# Minibinder variants against the Tir chaperone CesT

The target is the Tir chaperone protein (CesT) from Pseudovibrio.

Target sequence: MDSNNLNFHHLMKDLMRQYLINEYEENEVYQVDVDGSLSMYFVGNERDYIKLLVRVDREAIHESLSDSSMLKLNLPDQSGHPIIVGQGDDDSVVLWSRIALSGLSLPDLLESVEALGSAASSITAQN

Starting binder sequence: SFNDIPDKAKPRFDANFFKGFLIKRAIKRLENSDDPDLKKIGKEFKKDAKKLYKFYADNINDPDKMKEFEEKYEKLKEKYKDDLKKLN

A model of the two together, with the target as the first chain:
Amino acid sequence: MDSNNLNFHHLMKDLMRQYLINEYEENEVYQVDVDGSLSMYFVGNERDYIKLLVRVDREAIHESLSDSSMLKLNLPDQSGHPIIVGQGDDDSVVLWSRIALSGLSLPDLLESVEALGSAASSITAQN
Amino acid sequence: SFNDIPDKAKPRFDANFFKGFLIKRAIKRLENSDDPDLKKIGKEFKKDAKKLYKFYADNINDPDKMKEFEEKYEKLKEKYKDDLKKLN
């Protein structure tokens, strides 16, 4: 655990308090199930940053998607939320955002979580 | 590079936790509407959501109660479904 990332731990504590969860194991990585096949990771292993990440298995990717459609996810969209699309070692697709913690509010985090979740849903068969 | 994620044991929260982000977003959309009726509905939805997530927090480790949570969540979605369609 990187104890030097105090802003990450404070942000996660504020998030847990919104869910009225006062007892949880603090860590540098939190996993949140999005549904039965998708998880989102909240990663605080880099000081002053939080990373949001979703891994989408190849089997879950919408059959009609082309490689060019996935590359368009890397372009700035109307929301202005930078989402990076990468390929994992196991043919999975990884969508992620790297967000500076300085000045980041919990509402800003929630907006980024929703944007990443929407992007992940847009490439899965479960839209 | 994408290899920054540790594989070690970490706190894990279920999909019922994630649904809270979706509900908070839906409430925000209603409360930000120019329609005063939808704004008031957003406040009602917020009160219902607080009750639901208190039930979640009180019962987070009880699988039977989490099945009950899922039923409550679906009823809550259905209650506000038509109002959310009006935001289009």

All structures and binding changes here come from a computational model that predicts and judges interfaces; none is measured.

## Helix 2 and its flanks

The first variant combines F18Y in binder helix 2 with I60R in a loop, and is predicted to bind far more tightly than the start. Y18 keeps the old ring's contacts with target strand residue V32 and neighboring V34, but leaves V113. R60 rests against target I21, which isoleucine only grazed. Either swap could be responsible, and both carry forward into the parent, the best design so far.

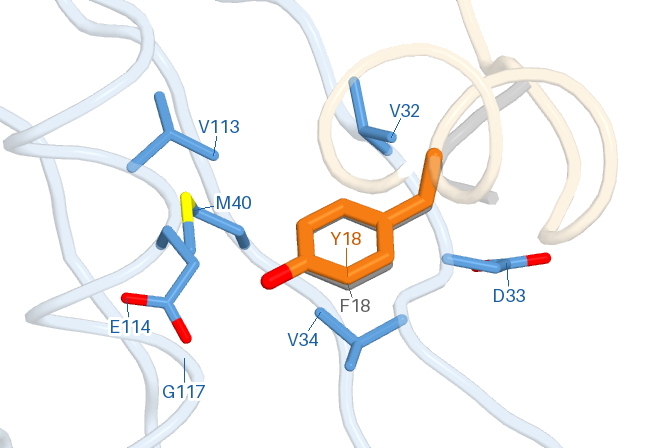
F18Y beside target V32, V34 and V113, with the old side chain gray, the new one orange and target residues blue. These views use one predicted model apiece and draw its polar contacts as dashes; a bond that most other predictions lack is treated as absent in the text.

Reverting with Y18F weakens predicted binding, so tyrosine stays. Phenylalanine regains target V113 while keeping V32 and V34. The hydroxyl therefore appears useful, although the contacts do not show why.

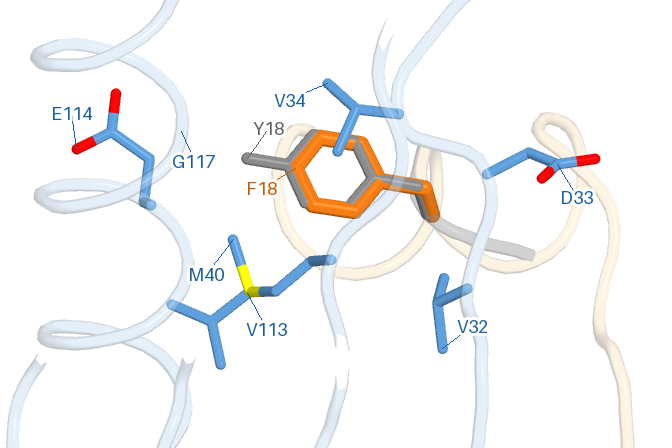
Y18F near target V32, V34 and V113.

With F2S in helix 1 and A57E in helix 3, the binder is predicted to bind far more weakly, and both swaps are dropped. In the parent, F2 lies on target V94 and W96, and A57 meets target L20. The variant cannot be placed reliably. Losing an aromatic ring or putting a charge beside leucine could each disrupt nonpolar packing.

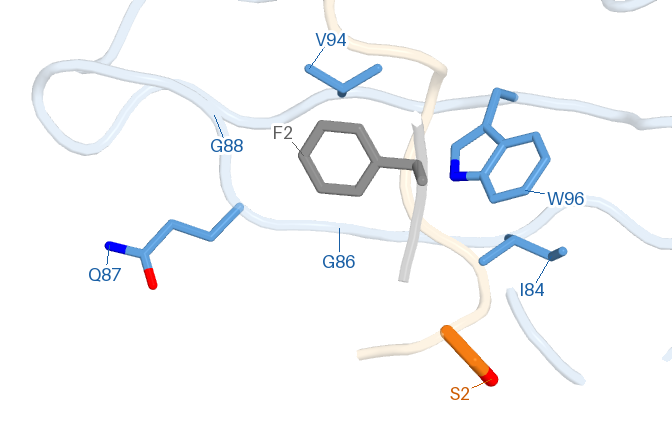
F2S near target V94 and W96, with the variant laid onto the parent's pose.

K24L, in helix 2, is predicted to bind more tightly and becomes the parent. Leucine retains lysine's contact with target L110 and adds Q18, while binder F21 gains target Y19 and V32. An uncharged, branched side chain probably suits this helical surface better.

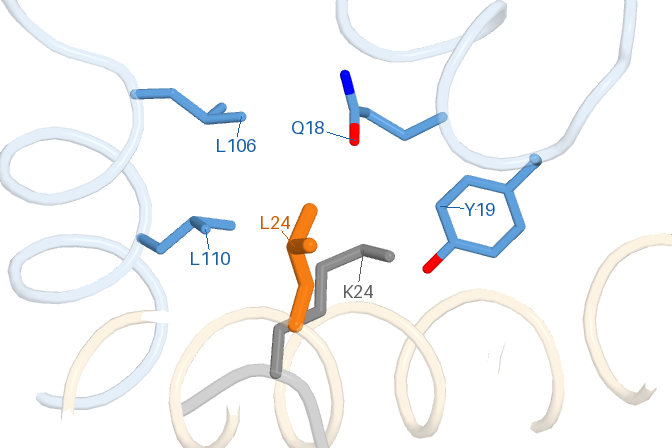
K24L with target Q18, Y19 and L110.

The helix 2 swap F17I leaves predicted binding about the same and is not kept. Phenylalanine touches target M16, Y19 and V32, whereas isoleucine touches Y19 and I21. A backbone hydrogen bond to target Y19 shifts from binder position 17 to G20, so small rearrangements may compensate for the missing ring.

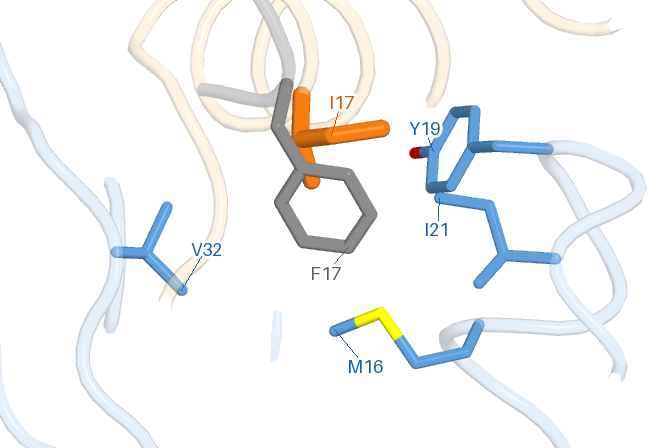
F17I among target M16, Y19, I21 and V32.

One position along, Y18L is predicted to bind more weakly, and the parent stands. Leucine reaches target V32 and V34 but not V113, which Y18 touches in this parent. Binder F13 and F21 also lose target V32. Since phenylalanine reaches V113 and still trails tyrosine, that contact alone is unlikely to explain the preference.

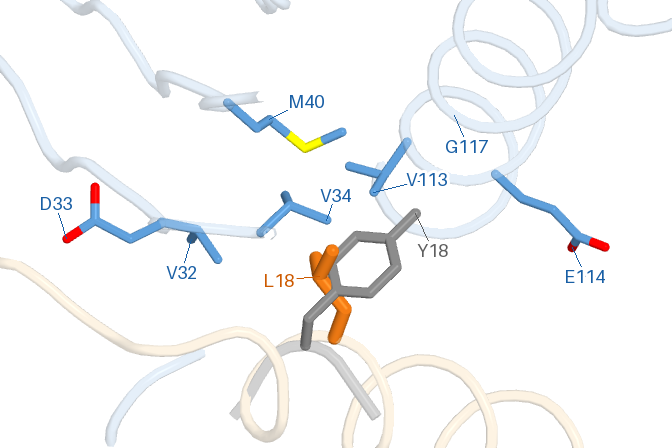
Y18L beside target V32, V34 and V113.

Predicted binding falls sharply with R25D in helix 2, so arginine stays. R25 lies along target L110, E111 and E114, forming a salt bridge with E114. The variant has no dependable modelled position; a short, negative aspartate would plausibly lose the bridge and repel both glutamates.

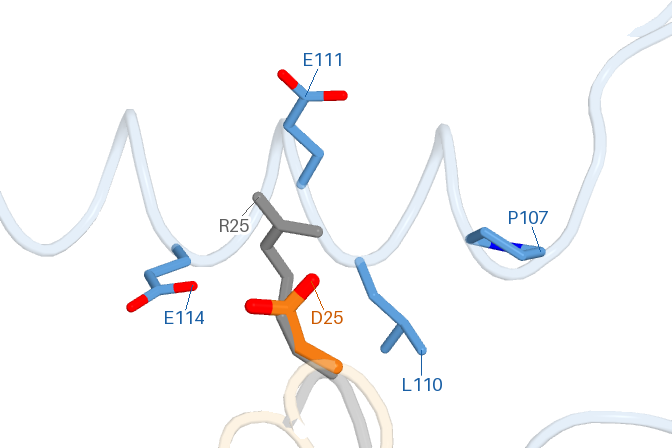
R25D near target L110, E111 and E114, with the variant laid onto the parent's pose.

Pairing F21Y with R25K in the same helix also gives much weaker predicted binding, and neither is kept. F21 normally nestles among target L15, Y19, V32, F42, L110 and V113, where a hydroxyl may be costly to bury. Lysine preserves the charge facing target E114 but changes its reach and geometry. With two swaps and no trustworthy pose, the cause remains open.

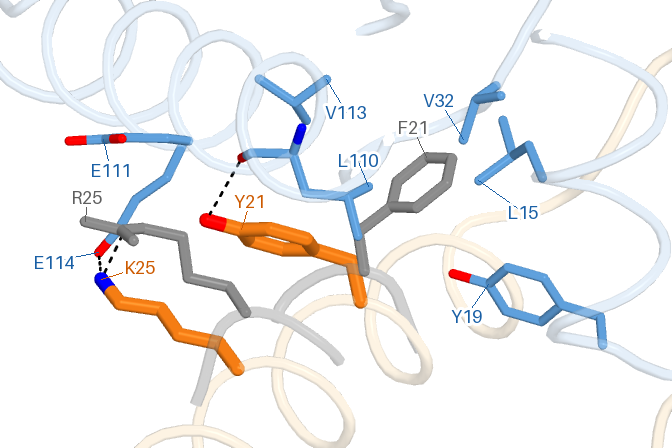
F21Y and R25K with target L15, Y19, L110 and E114.

## The rim of the interface

A variant carrying N32Y in helix 2 and R60N in the loop is predicted to bind more weakly and is set aside. Y32 settles against target P107, which asparagine only brushed, but N60 loses arginine's hold on target I21. That loss may outweigh the gain.

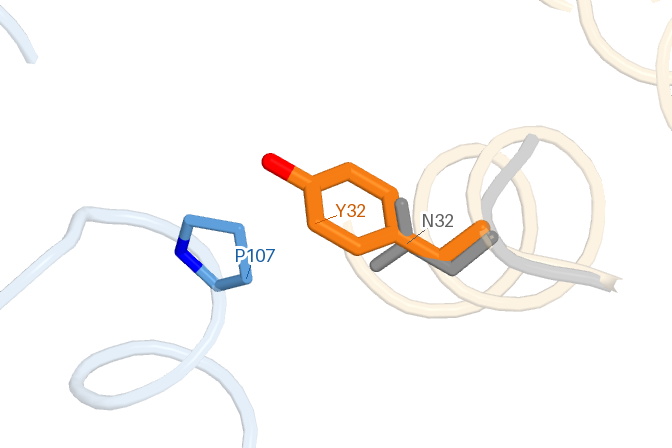
N32Y beside target P107.

F2M makes little difference to predicted binding, and the parent keeps F2. Methionine only skims target V94, where the ring sat, suggesting that close packing at this end of helix 1 is dispensable.

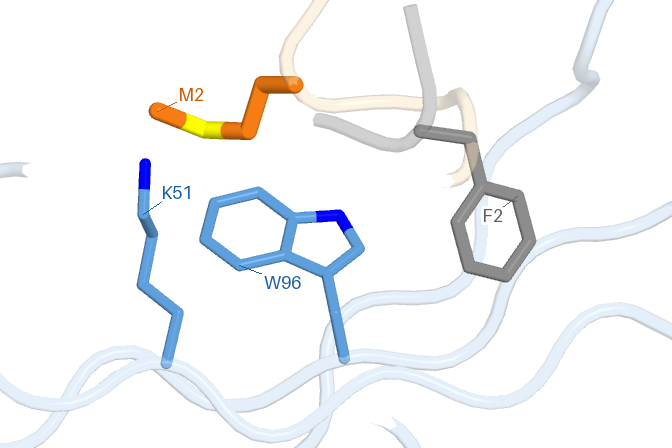
F2M near target K51 and W96, with the parent laid onto the variant's pose.

Together, I5Y in helix 1 and K54W in helix 3 weaken predicted binding and are discarded. Y5 keeps isoleucine's contact with target Y41, adds V29, V43 and L53, and hydrogen bonds to N45. W54 meets target L20, as lysine did. The added contacts do not explain the decline.

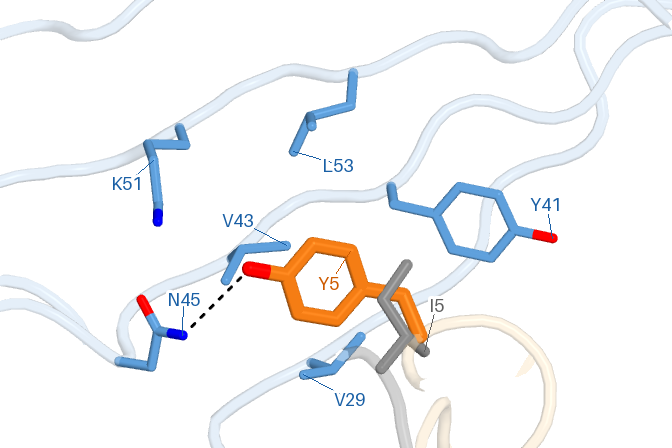
I5Y among target V29, Y41, V43, N45 and L53.

K28Y in helix 2 plus Y53F in helix 3 is predicted to bind more tightly, and both join the parent. Y28 spans target P107 and L110, where lysine met only P107. F53 stays against target Y19 without the hydroxyl. Broader nonpolar coverage may help, but neither swap is tested alone.

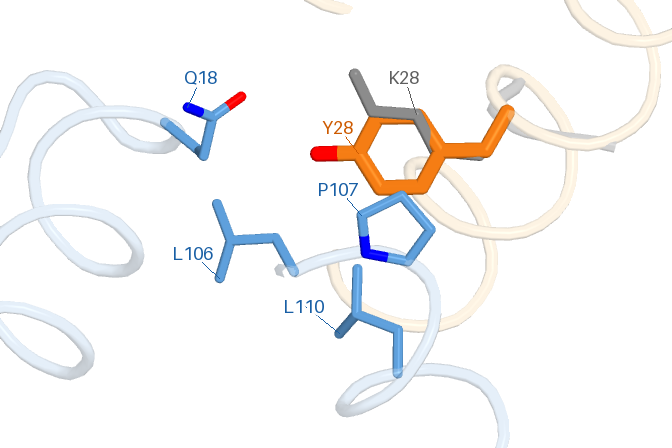
K28Y beside target P107 and L110.

## The strand-pairing loop and nearby helices

In the loop after helix 1, P11N leaves predicted binding essentially unchanged and is not adopted. Asparagine preserves the backbone hydrogen bond with target Q31 and contacts with E25 and Y30. It gives up target N27 but bonds to the backbone of E25, apparently an even trade.

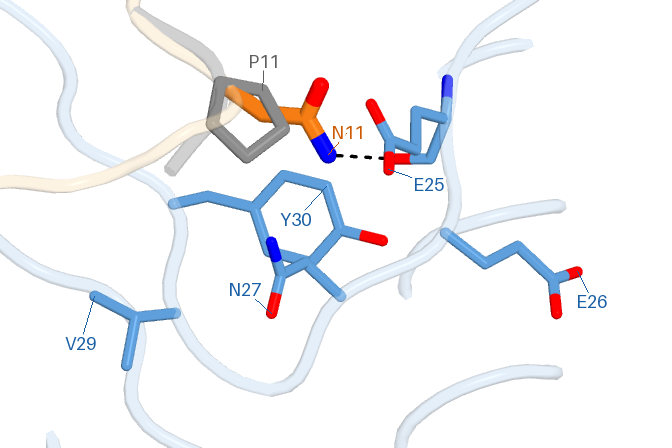
P11N near target E25, N27 and Y30.

The helix 2 pair F17H and G20E is predicted to bind more weakly, leaving the parent in place. H17 keeps target Y19 and I21 but loses M16 and V32. E20 leans on target Y19, which glycine hardly reached, and takes over the backbone hydrogen bond to it. Binder P11 also loses its bond with target Q31. Added polarity or the loosened loop could be responsible.

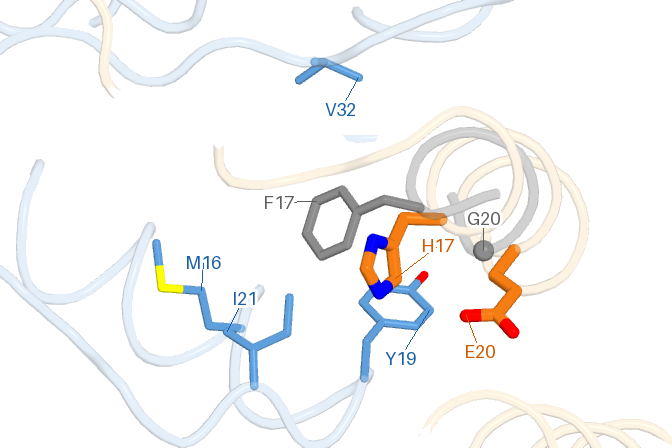
F17H and G20E with target M16, Y19, I21 and V32.

Combining the loop swap F13I with the reversion F53Y greatly weakens predicted binding, so both phenylalanines stay. I13 retains backbone bonds with target Q31 and D33, still touches M16 and V32, and adds Y30. Y53 still meets target Y19. However, binder F17 and F21 both lose target V32, hinting at a looser core that cannot be attributed to either swap alone.

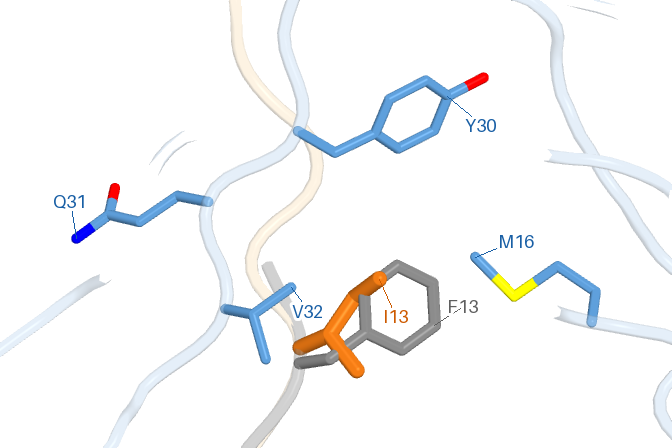
F13I beside target M16, Y30, Q31 and V32.

With P6W in helix 1, the binder is predicted to bind more tightly, and the swap carries forward. Proline touched target V29; tryptophan instead spreads across target strand residues Y41, L53, R55 and V94. Binder N3 also gains a hydrogen bond to target D89. The broad indole likely covers surface that proline cannot reach.

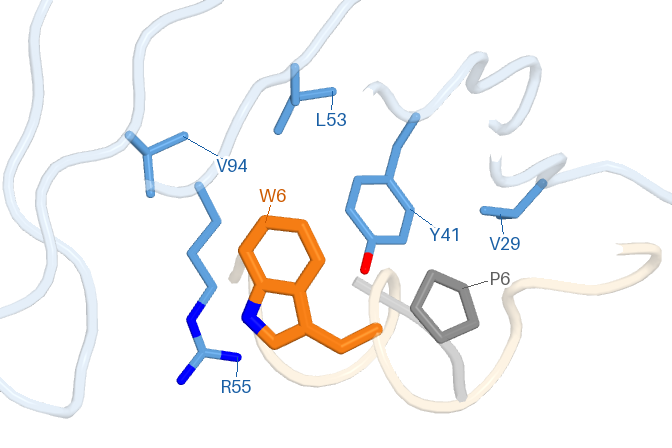
P6W with target V29, Y41, L53, R55 and V94.

F17Y lowers predicted affinity and is dropped. Tyrosine keeps phenylalanine's contacts with target M16, Y19 and V32 and adds I21. Elsewhere, binder I5 loses target L53, and binder R29 loses its salt bridge with target E111. The hydroxyl may suit this largely nonpolar patch poorly, though the local contacts show no penalty.

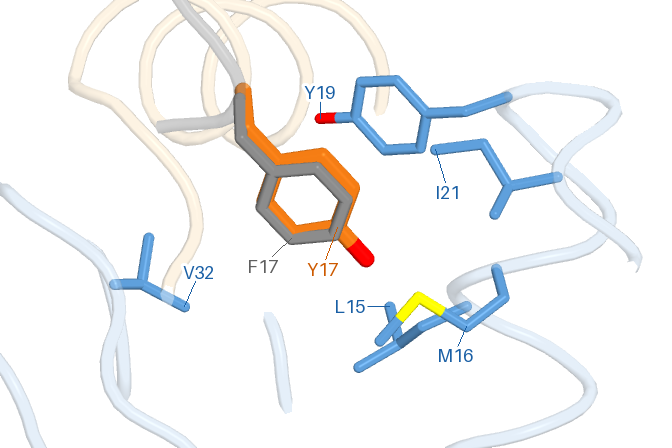
F17Y among target M16, Y19, I21 and V32.

F17V is predicted to bind about as tightly as the parent, which retains F17. Valine keeps target V32 but loses M16 and Y19, while binder G20 supplies the backbone bond to Y19. As with isoleucine, nonpolar character seems to matter more here than size.

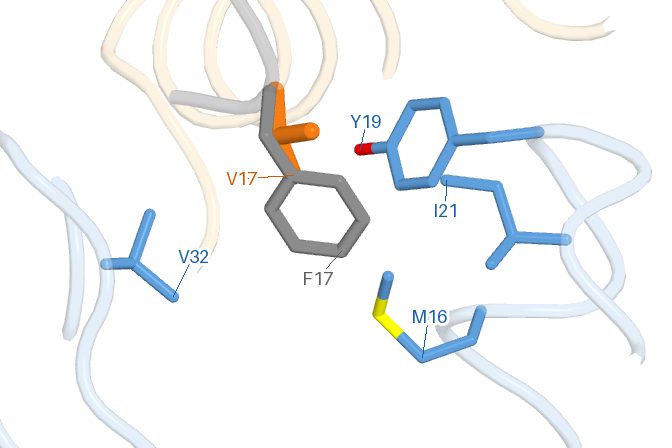
F17V near target M16, Y19, I21 and V32.

## The whole interface

The best design overall is the P6W variant, which also carries F18Y, K24L, K28Y, Y53F and I60R. It has a confidently modelled interface and is predicted to bind far more tightly than the start.

Final binder sequence: SFNDIWDKAKPRFDANFYKGFLILRAIYRLENSDDPDLKKIGKEFKKDAKKLFKFYADNRNDPDKMKEFEEKYEKLKEKYKDDLKKLN

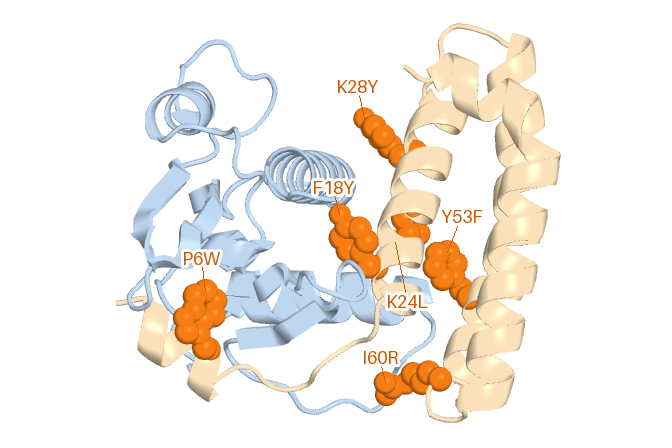
The final complex, with the target pale blue, the binder pale orange and side chains that differ from the start as orange spheres.

The predictions favor a nonpolar core of binder F13, F17 and F21 around target V32, beside a loop that pairs with the backbone of target V29, Q31 and D33. Binder position 17 accepts smaller hydrophobic residues, while 18 prefers tyrosine to phenylalanine or leucine. Single swaps also support tryptophan at 6 over the target's strands, leucine at 24 against target L110, and arginine over aspartate at 25, facing target E111 and E114. Binder Y28, F53 and R60 line the rim, though their support comes from paired swaps.

The predictions argue against an acid at binder position 25 and a polar ring at 17. They also suggest caution with changing F13 or F21, or making positions 2 and 57 polar, although those swaps appear only in pairs. Extra bulk and extra contacts do not by themselves ensure tighter predicted binding.